Designing an antibody Fv against a bacterial antitoxin

A tryptophan on an acidic helix marks this site on a bacterial ribbon-helix-helix domain antitoxin. All structures and binding changes here come from a model's predictions, not from measurement.

Target: MMTFKDRYLAGEVEFEAIDDYVEEWNGSDDPRTLAQFLGLNEEEEDVWIEESDEALQALLDSKK

Starting binder: VH: EVQLVESGGGLVQPGGSLRLSCAASGFTLGSFYIHWVRQAPGKGLEWVAYIRYSRGATSYADSVKGRFTISADTSKNTAYLQMNSLRAEDTAVYYCARMSGALGYAFDYWGQGTLVTVSS VL: DIQMTQSPSSLSASVGDRVTITCRASQSIGRSLAWYQQKPGKAPKLLIYSASSLQSGVPSRFSGSRSGTDFTLTISSLQPEDFATYYCQQLLSLSLGVTFGQGTKVEIK

Backbone model:
């Protein structure tokens, strides 16, 4: 299944859809970490934890 | 350093109004879900409301719908809780808290709280 | 509405004891559960998120686990600073709201 990052970079979802993925992961038994479920690498995860959703979005956008 | 500071609590009569403030520093308040959680004296935690300013999202507990309004002023990096038609059961310490999506919606930072007393 | 039933309401324990606190959700919430510690006159402090993940800066004697809709906070060896009230919290979906358990007070024996 494609991750949030894959779909966001492909233009298939808006960034705000990240909340739908968090809610899906929260309600699941998926063995991946939340970052793995979203398709984030360590740098992206750190930005998301330490800064904000908007900082993560900017980092992802820089990789398009 | 991330901080949240509540203010605006005090003594008010039933039917009265009060506006609480939650001033944020060390982060952009409008980029996070900000929650109000209250705690009546000697009682547990009760969720009240949230706002995500950048996404235009608000939500309220049933116990406060129609009486409380949450808002934000991003130029002051501050969230507000307007409380109208106050009742004795609204007496509590009111906390604001930041929700982290990265921590599965856990509240990673809390303010010190501000006391609201609704009494005749 | 998702109800969180926390037990026990209070317990007495000695320094060094293993302490176990439980929360039961009224429906499936997956792993969407956090644990908080609150000392008198202070704001809650996050201990555990996503059922079992330890928050940064929290001592490793704290752990969380899940079995179905039953969630457990364990303190492996109680320390003097651990005498507090503990709350669980669920947030499965933003549209369903946030629910806390009623709390468990851990007192010195």
């Amino acid at each position: 299944m494609m991750t949030f990052k894959d779909r966001y970079l492909a233009g298939e979802v808006e960034f705000e859809a990240i909340d739908d993925y968090v809610e899906e992961w929260n309600g699941s038994d998926d063995p991946r970490t939340l970052a793995q479920f979203l398709g984030l690498n360590e740098e992206e995860e750190d930005v998301w934890i330490e800064e904000s959703d908007e900082a993560l979005q900017a980092l992802l956008d820089s990789k398009k | 350093e991330v901080q949240l500071v509540e203010s605006g609590g005090g003594l008010v009569q039933p039917g009265g109004s009060l506006r609480l403030s939650c001033a944020a520093s060390g982060f952009t308040l409008g980029s996070f879900y900000i929650h109000w959680v209250r705690q009546a004296p000697g009682k547990g935690l009760e969720w009240v409301a949230y706002i995500r300013y950048s996404r235009g999202a608000t939500s309220y507990a049933d116990s406060v719908k129609g009486r409380f309004t949450i808002s934000a002023d991003t130029s002051k990096n501050t969230a507000y809780l307007q409380m109208n038609s106050l009742r004795a059961e609204d007496t509590a310490v009111y906390y604001c808290a930041r929700m982290s999506g990265a921590l599965g919606y856990a509240f990673d930072y809390w303010g010190q709280g501000t006391l609201v007393t609704v009494s005749s | 509405d998702i109800q969180m039933t926390q037990s026990p309401s209070s317990l007495s324990a000695s320094v060094g004891d293993r302490v176990t606190i439980t929360c039961r959700a009224s429906q499936s919430i997956g792993r969407s559960l956090a644990w908080y510690q609150q000392k008198p006159g202070k704001a809650p402090k996050l201990l555990i998120y996503s059922a079992s993940s330890l928050q940064s800066g929290v001592p490793s004697r704290f752990s969380g686990s899940r079995s179905g809709t039953d969630f457990t906070l364990t303190i492996s060896s109680l320390q003097p600073e651990d005498f507090a009230t503990y709350y669980c919290q669920q947030l499965l979906s933003l549209s369903l709201g946030v629910t806390f358990g009623q709390g468990t007070k851990v007192e010195i024996k």

HC and LC mark the binder's heavy and light chains, each numbered sequentially; residues labelled with neither belong to the target. Each variant is compared with the parent, the best design so far.

Problem: How do HC p.Ser31Thr, HC p.Gly101Tyr and LC p.Ser32Asp affect the bound state?

Solution: It is predicted to be greatly destabilised. HC Ser31 hydrogen-bonds to Glu54, HC Gly101 grazes Trp48 and LC Ser32 meets Asn26 in the parent. The variant cannot be placed reliably, so the cause is unclear.

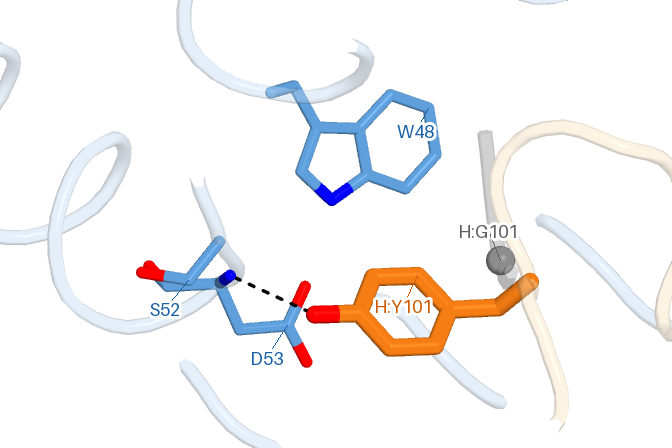
HC p.Gly101Tyr with Trp48, Ser52 and Asp53 (old side chain gray, new orange, target blue). Here and below, any dashes link polar atoms that lie close in one sampled model; the text goes by what most predictions agree on, which may be fewer bonds.

Problem: How does the variant with HC p.Tyr105Val and LC p.Arg31Lys compare in affinity?

Solution: It is predicted to fall short. LC Lys31 keeps arginine's backbone contacts around Trp25. In CDR-H3, however, HC Val105 loses tyrosine's hydrogen bond to the Asp19 backbone and its packing on Val22 and Glu23, probably through being too short.

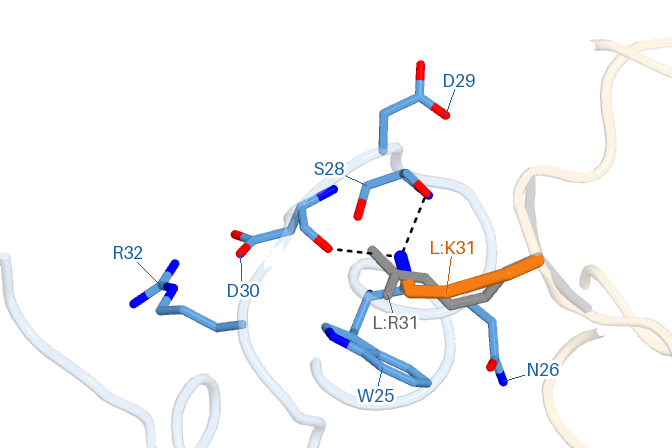
LC p.Arg31Lys with Trp25, Asn26, Ser28 and Asp30.

Problem: Do HC p.Tyr33Arg and LC p.Ser50Arg favour or disfavour binding?

Solution: They disfavour it in the model. HC Arg33 trades tyrosine's hydrogen bond and packing on Asp19 for a salt bridge. LC Arg50 adds hydrogen bonds to the Trp25 and Ser28 backbone, but the pose shifts and LC Arg31 loses its hold on Trp25.

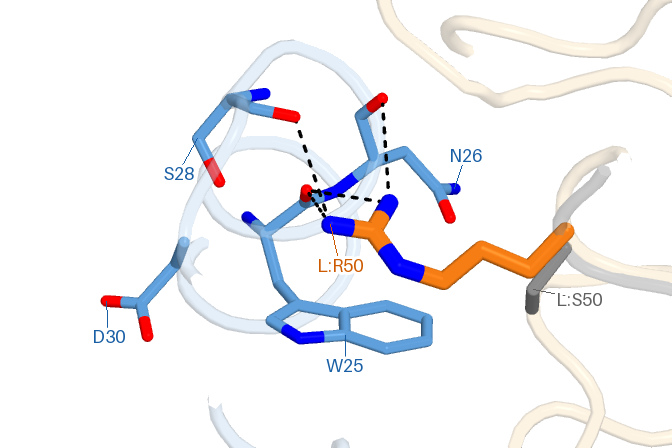
LC p.Ser50Arg with Trp25 and Ser28.

Problem: Should the variant with HC p.Tyr105Val, LC p.Ser32Asn and LC p.Leu92Ser bind worse?

Solution: Yes, far worse by prediction. These positions line the Asp19 to Gly27 stretch, and no dependable pose emerges. Both swaps at LC Ser32 accompany this result, hinting that its spot against Asn26 is tight.

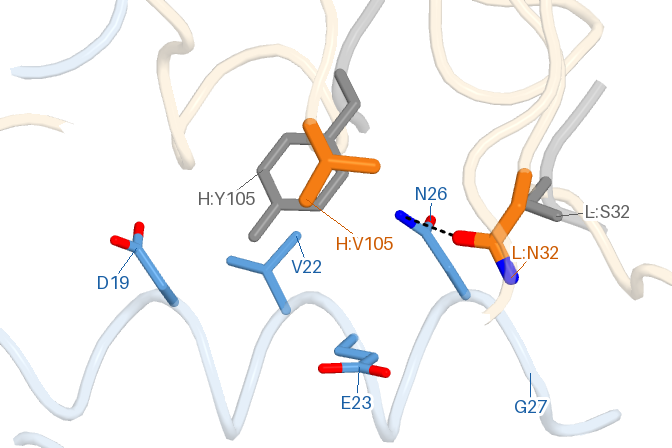
HC p.Tyr105Val and LC p.Ser32Asn with Asp19, Val22, Glu23 and Asn26.

Problem: What happens to binding with LC p.Ser50Gln and LC p.Leu91Ile?

Solution: Predicted binding is roughly unchanged, and the parent stays. LC Gln50 rests on Trp25 as serine did, and LC Ile91, like leucine, only brushes Asn26.

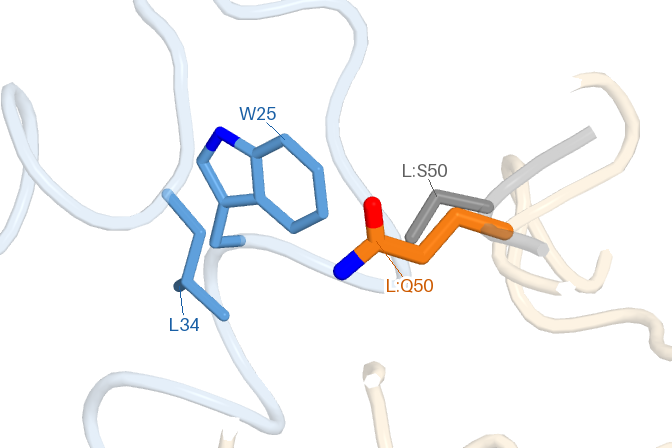
LC p.Ser50Gln with Trp25 and Leu34.

Problem: How would you characterise the impact of HC p.Thr28Asn and HC p.Phe32Arg?

Solution: The modelled bound state is stabilised, making this the new parent. In CDR-H1, HC Asn28 reaches Glu54, where threonine had no lasting contact, though HC Ser31 loses its hydrogen bond there. HC Arg32 gives up phenylalanine's packing on Ser52, but its positive charge may suit nearby Asp53 and Glu54.

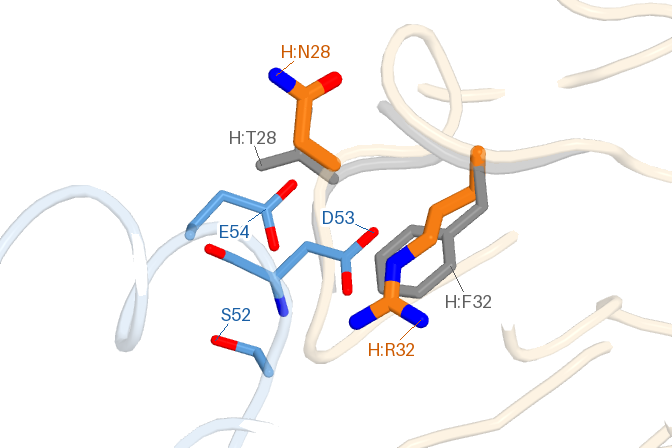
HC p.Phe32Arg and HC p.Thr28Asn with Ser52, Asp53 and Glu54, the old binder overlaid on the new pose.

Problem: How does affinity compare with the parent's after HC p.Gly101Trp and HC p.Ala102Met?

Solution: Computed affinity falls short. HC Trp101 packs against Phe15, Ile18, Asp19, Trp48 and Asp53 and hydrogen-bonds to Asp19. HC Met102 adds Ala35 to alanine's partners, Trp48 and Ile49. These richer contacts do not explain the loss.

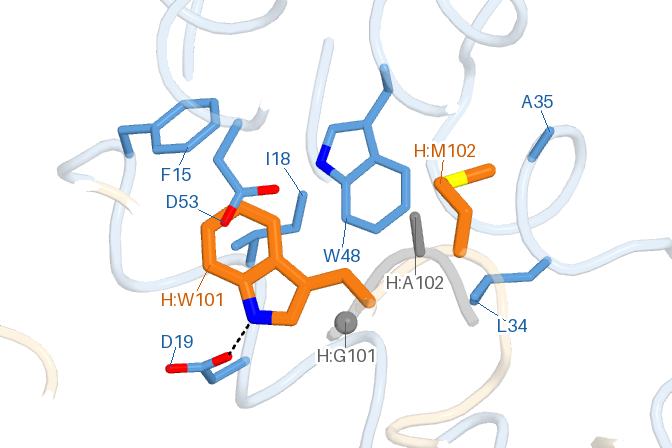
HC p.Gly101Trp and HC p.Ala102Met with Phe15, Asp19, Ala35 and Trp48.

Problem: Is binding favoured or disfavoured by HC p.Ser31Arg, HC p.Gly101Leu and HC p.Gly104Leu?

Solution: It is strongly favoured in the prediction, and all three carry forward. The old residues hardly met the target. Now HC Arg31 forms a salt bridge with Glu16 and a hydrogen bond to Gln57, HC Leu101 packs on Asp19, and HC Leu104 covers Trp25 and Asn26. HC Arg32 also pairs with Glu54, while HC Tyr105 leaves Asp19 and Glu23 for Asn26. Matched charges and filled gaps plausibly share the credit.

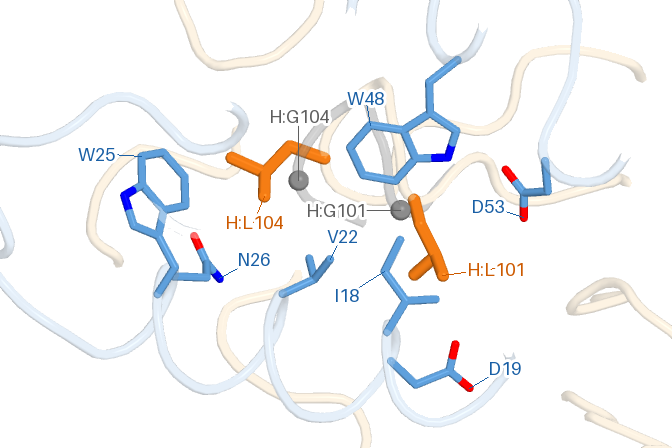
HC p.Gly101Leu and HC p.Gly104Leu with Asp19, Trp25 and Asn26.

Problem: Would you expect weaker binding with LC p.Ala51Thr and LC p.Leu91Ser?

Solution: No, it is expected to be better, and this becomes the parent. LC Thr51, like alanine, stays off the target. LC Ser91 hydrogen-bonds to Asn26 through its own backbone, so a smaller side chain may let CDR-L3 settle closer.

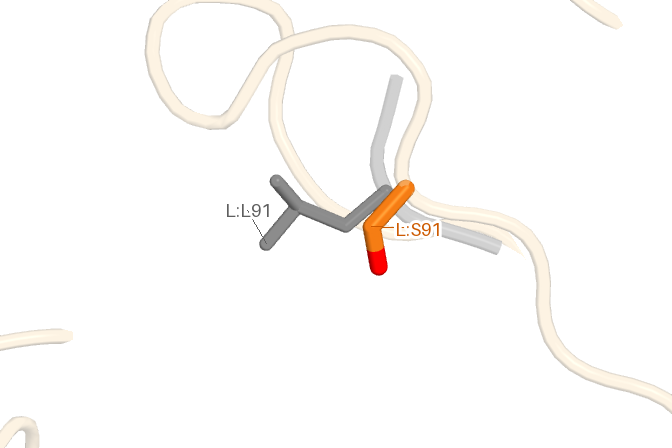
LC p.Leu91Ser, with no target residue near enough to draw.

Problem: What if we go with HC p.Ala102Arg, HC p.Leu104Gly and LC p.Val98Ile?

Solution: Predicted binding gets much weaker. HC Gly104 surrenders leucine's packing on Trp25 and Asn26, and HC Tyr105 and LC Ser91 also release Asn26. HC Arg102 still lies on Trp48 and Ile49, greasy neighbours that may suit a charge poorly. LC position 98 remains out of contact.

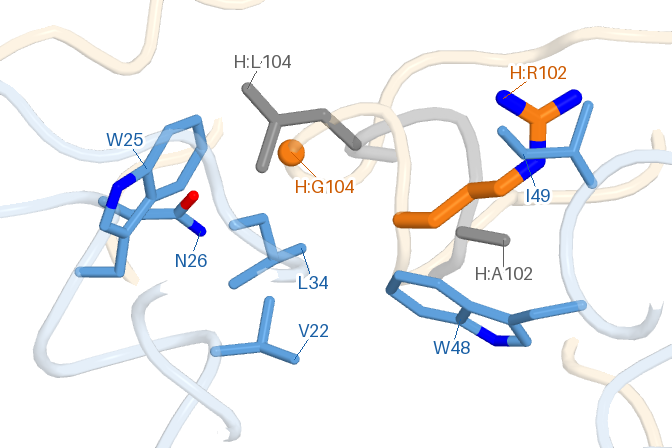
HC p.Ala102Arg and HC p.Leu104Gly with Trp25, Asn26, Trp48 and Ile49.

Problem: What do HC p.Ala106Ser and LC p.Ser95Pro do to the bound state?

Solution: They destabilise it sharply in the model. Neither position steadily touches the target before or after, yet HC Tyr105, LC Ser91 and LC Leu92 all lose Asn26. Altered loop shape is a possible cause.

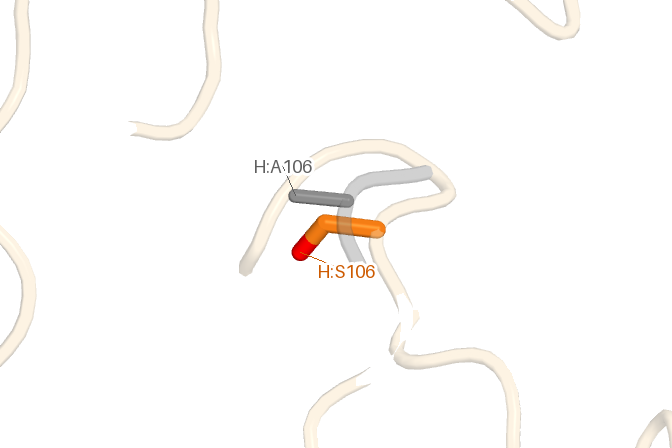
HC p.Ala106Ser, with no target residue in range.

Problem: How does the variant with HC p.Tyr33Arg and LC p.Leu92Tyr measure up in affinity?

Solution: It is predicted to fall far short. HC Arg33 bridges Asp19 and Asp53, but HC Arg32 loses Asp53 and HC Arg31 loses Glu16 and Gln57. LC Tyr92 packs on Asn26 without leucine's backbone hydrogen bond.

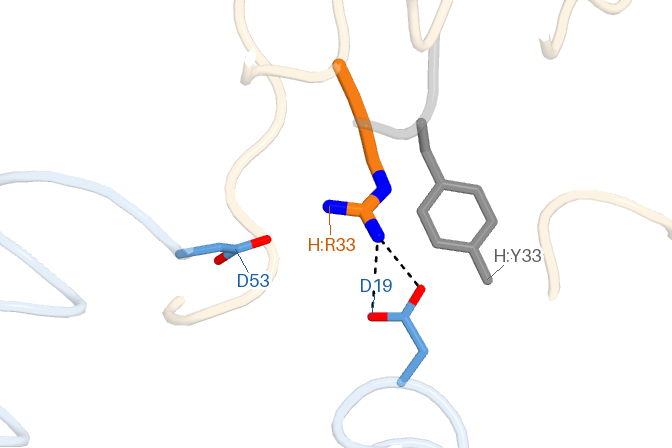
HC p.Tyr33Arg with Asp19 and Asp53.

Problem: Do HC p.Arg31Lys, HC p.Arg52Tyr and LC p.Gly30Phe help or hinder binding?

Solution: They hinder predicted binding greatly. HC Lys31 abandons Glu16 and Gln57 to lean on Glu54, and neutral HC Tyr52 forfeits arginine's salt bridge with Asp19. HC Arg32 and HC Arg55 lose salt bridges too. LC Phe30's new packing on Gly27 apparently cannot compensate.

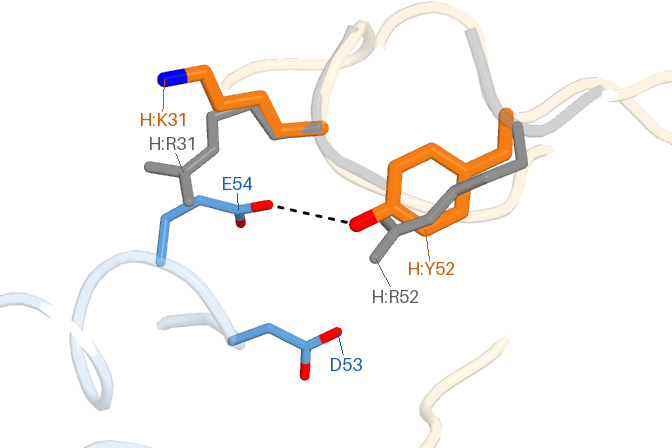
HC p.Arg31Lys and HC p.Arg52Tyr with Asp53 and Glu54, the old binder overlaid on the new pose.

Problem: Should HC p.Tyr33Arg with LC p.Ser93Asn bind worse than the parent?

Solution: Yes, much worse in the model. HC Arg33 pairs with Asp19, while HC Arg32 loses its salt bridges with Asp53 and Glu54. LC Asn93 drops serine's faint contact with Glu23.

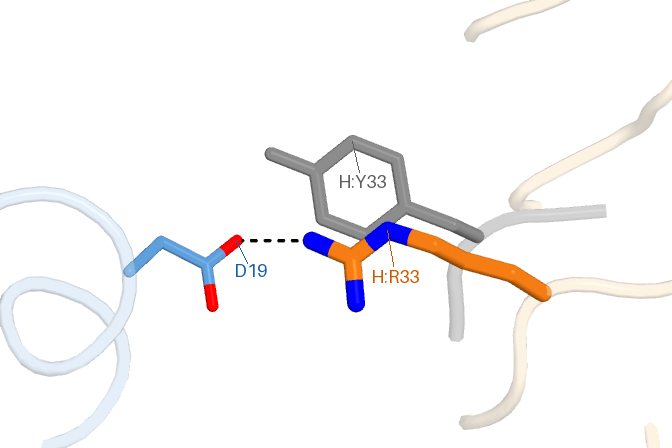
HC p.Tyr33Arg with Asp19.

Problem: What becomes of binding with HC p.Tyr33Arg and LC p.Ser95Pro?

Solution: It is predicted to weaken. LC Pro95 stays clear of the target. HC Arg33 again pairs with Asp19, but HC Arg31 loses Gln57, HC Arg32 its bridge to Asp53, and HC Arg55 its packing on Asp19. Although never tried alone, arginine here may disturb its like-charged neighbours.

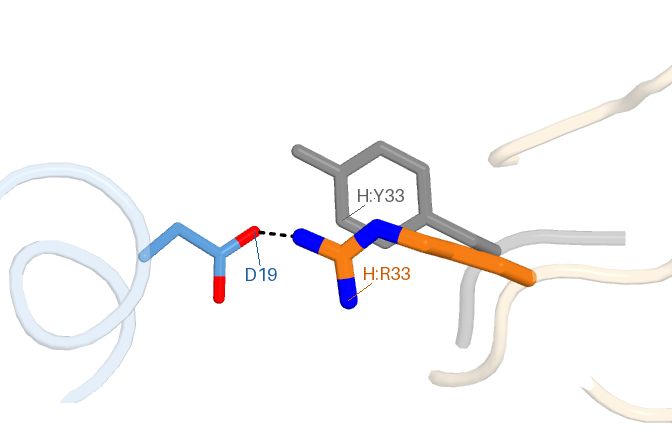
HC p.Tyr33Arg beside Asp19.

The best design carries HC Asn28, Arg31, Arg32, Leu101 and Leu104 with LC Thr51 and Ser91. It is predicted to bind far better than the start, with a confidently modelled interface.

Final binder: VH: EVQLVESGGGLVQPGGSLRLSCAASGFNLGRRYIHWVRQAPGKGLEWVAYIRYSRGATSYADSVKGRFTISADTSKNTAYLQMNSLRAEDTAVYYCARMSLALLYAFDYWGQGTLVTVSS VL: DIQMTQSPSSLSASVGDRVTITCRASQSIGRSLAWYQQKPGKAPKLLIYSTSSLQSGVPSRFSGSRSGTDFTLTISSLQPEDFATYYCQQSLSLSLGVTFGQGTKVEIK

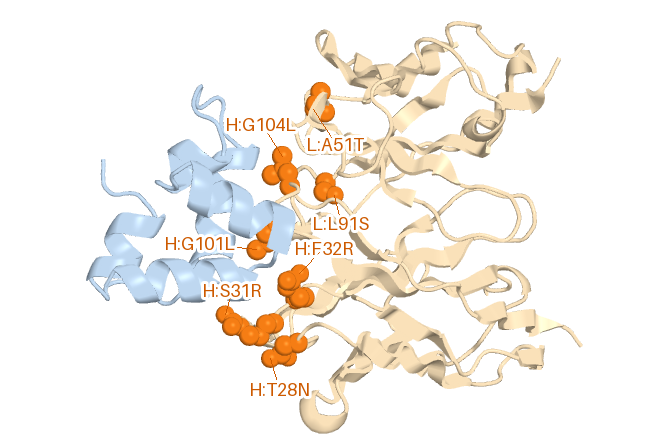
The final complex, target pale blue and binder pale orange, with changed side chains as orange spheres.

The predictions favour arginines at HC 31, 32, 52 and 55, facing Glu16, Asp19, Asp20, Asp53 and Glu54, with HC Tyr33 kept on Asp19. In CDR-H3 they favour leucines at HC 101 and 104, a small HC Ala102 against Trp48 and Ile49, and HC Tyr105 over Val22 and Asn26. LC Arg31 holds Trp25, while the backbones of LC Ser91 and Leu92 hold Asn26.

Although the swaps came in groups, the predictions argue against arginine at HC 33, aromatics at HC 101, long side chains at HC 102, shrinking HC 104 or 105, replacing LC Ser32, and proline at LC 95.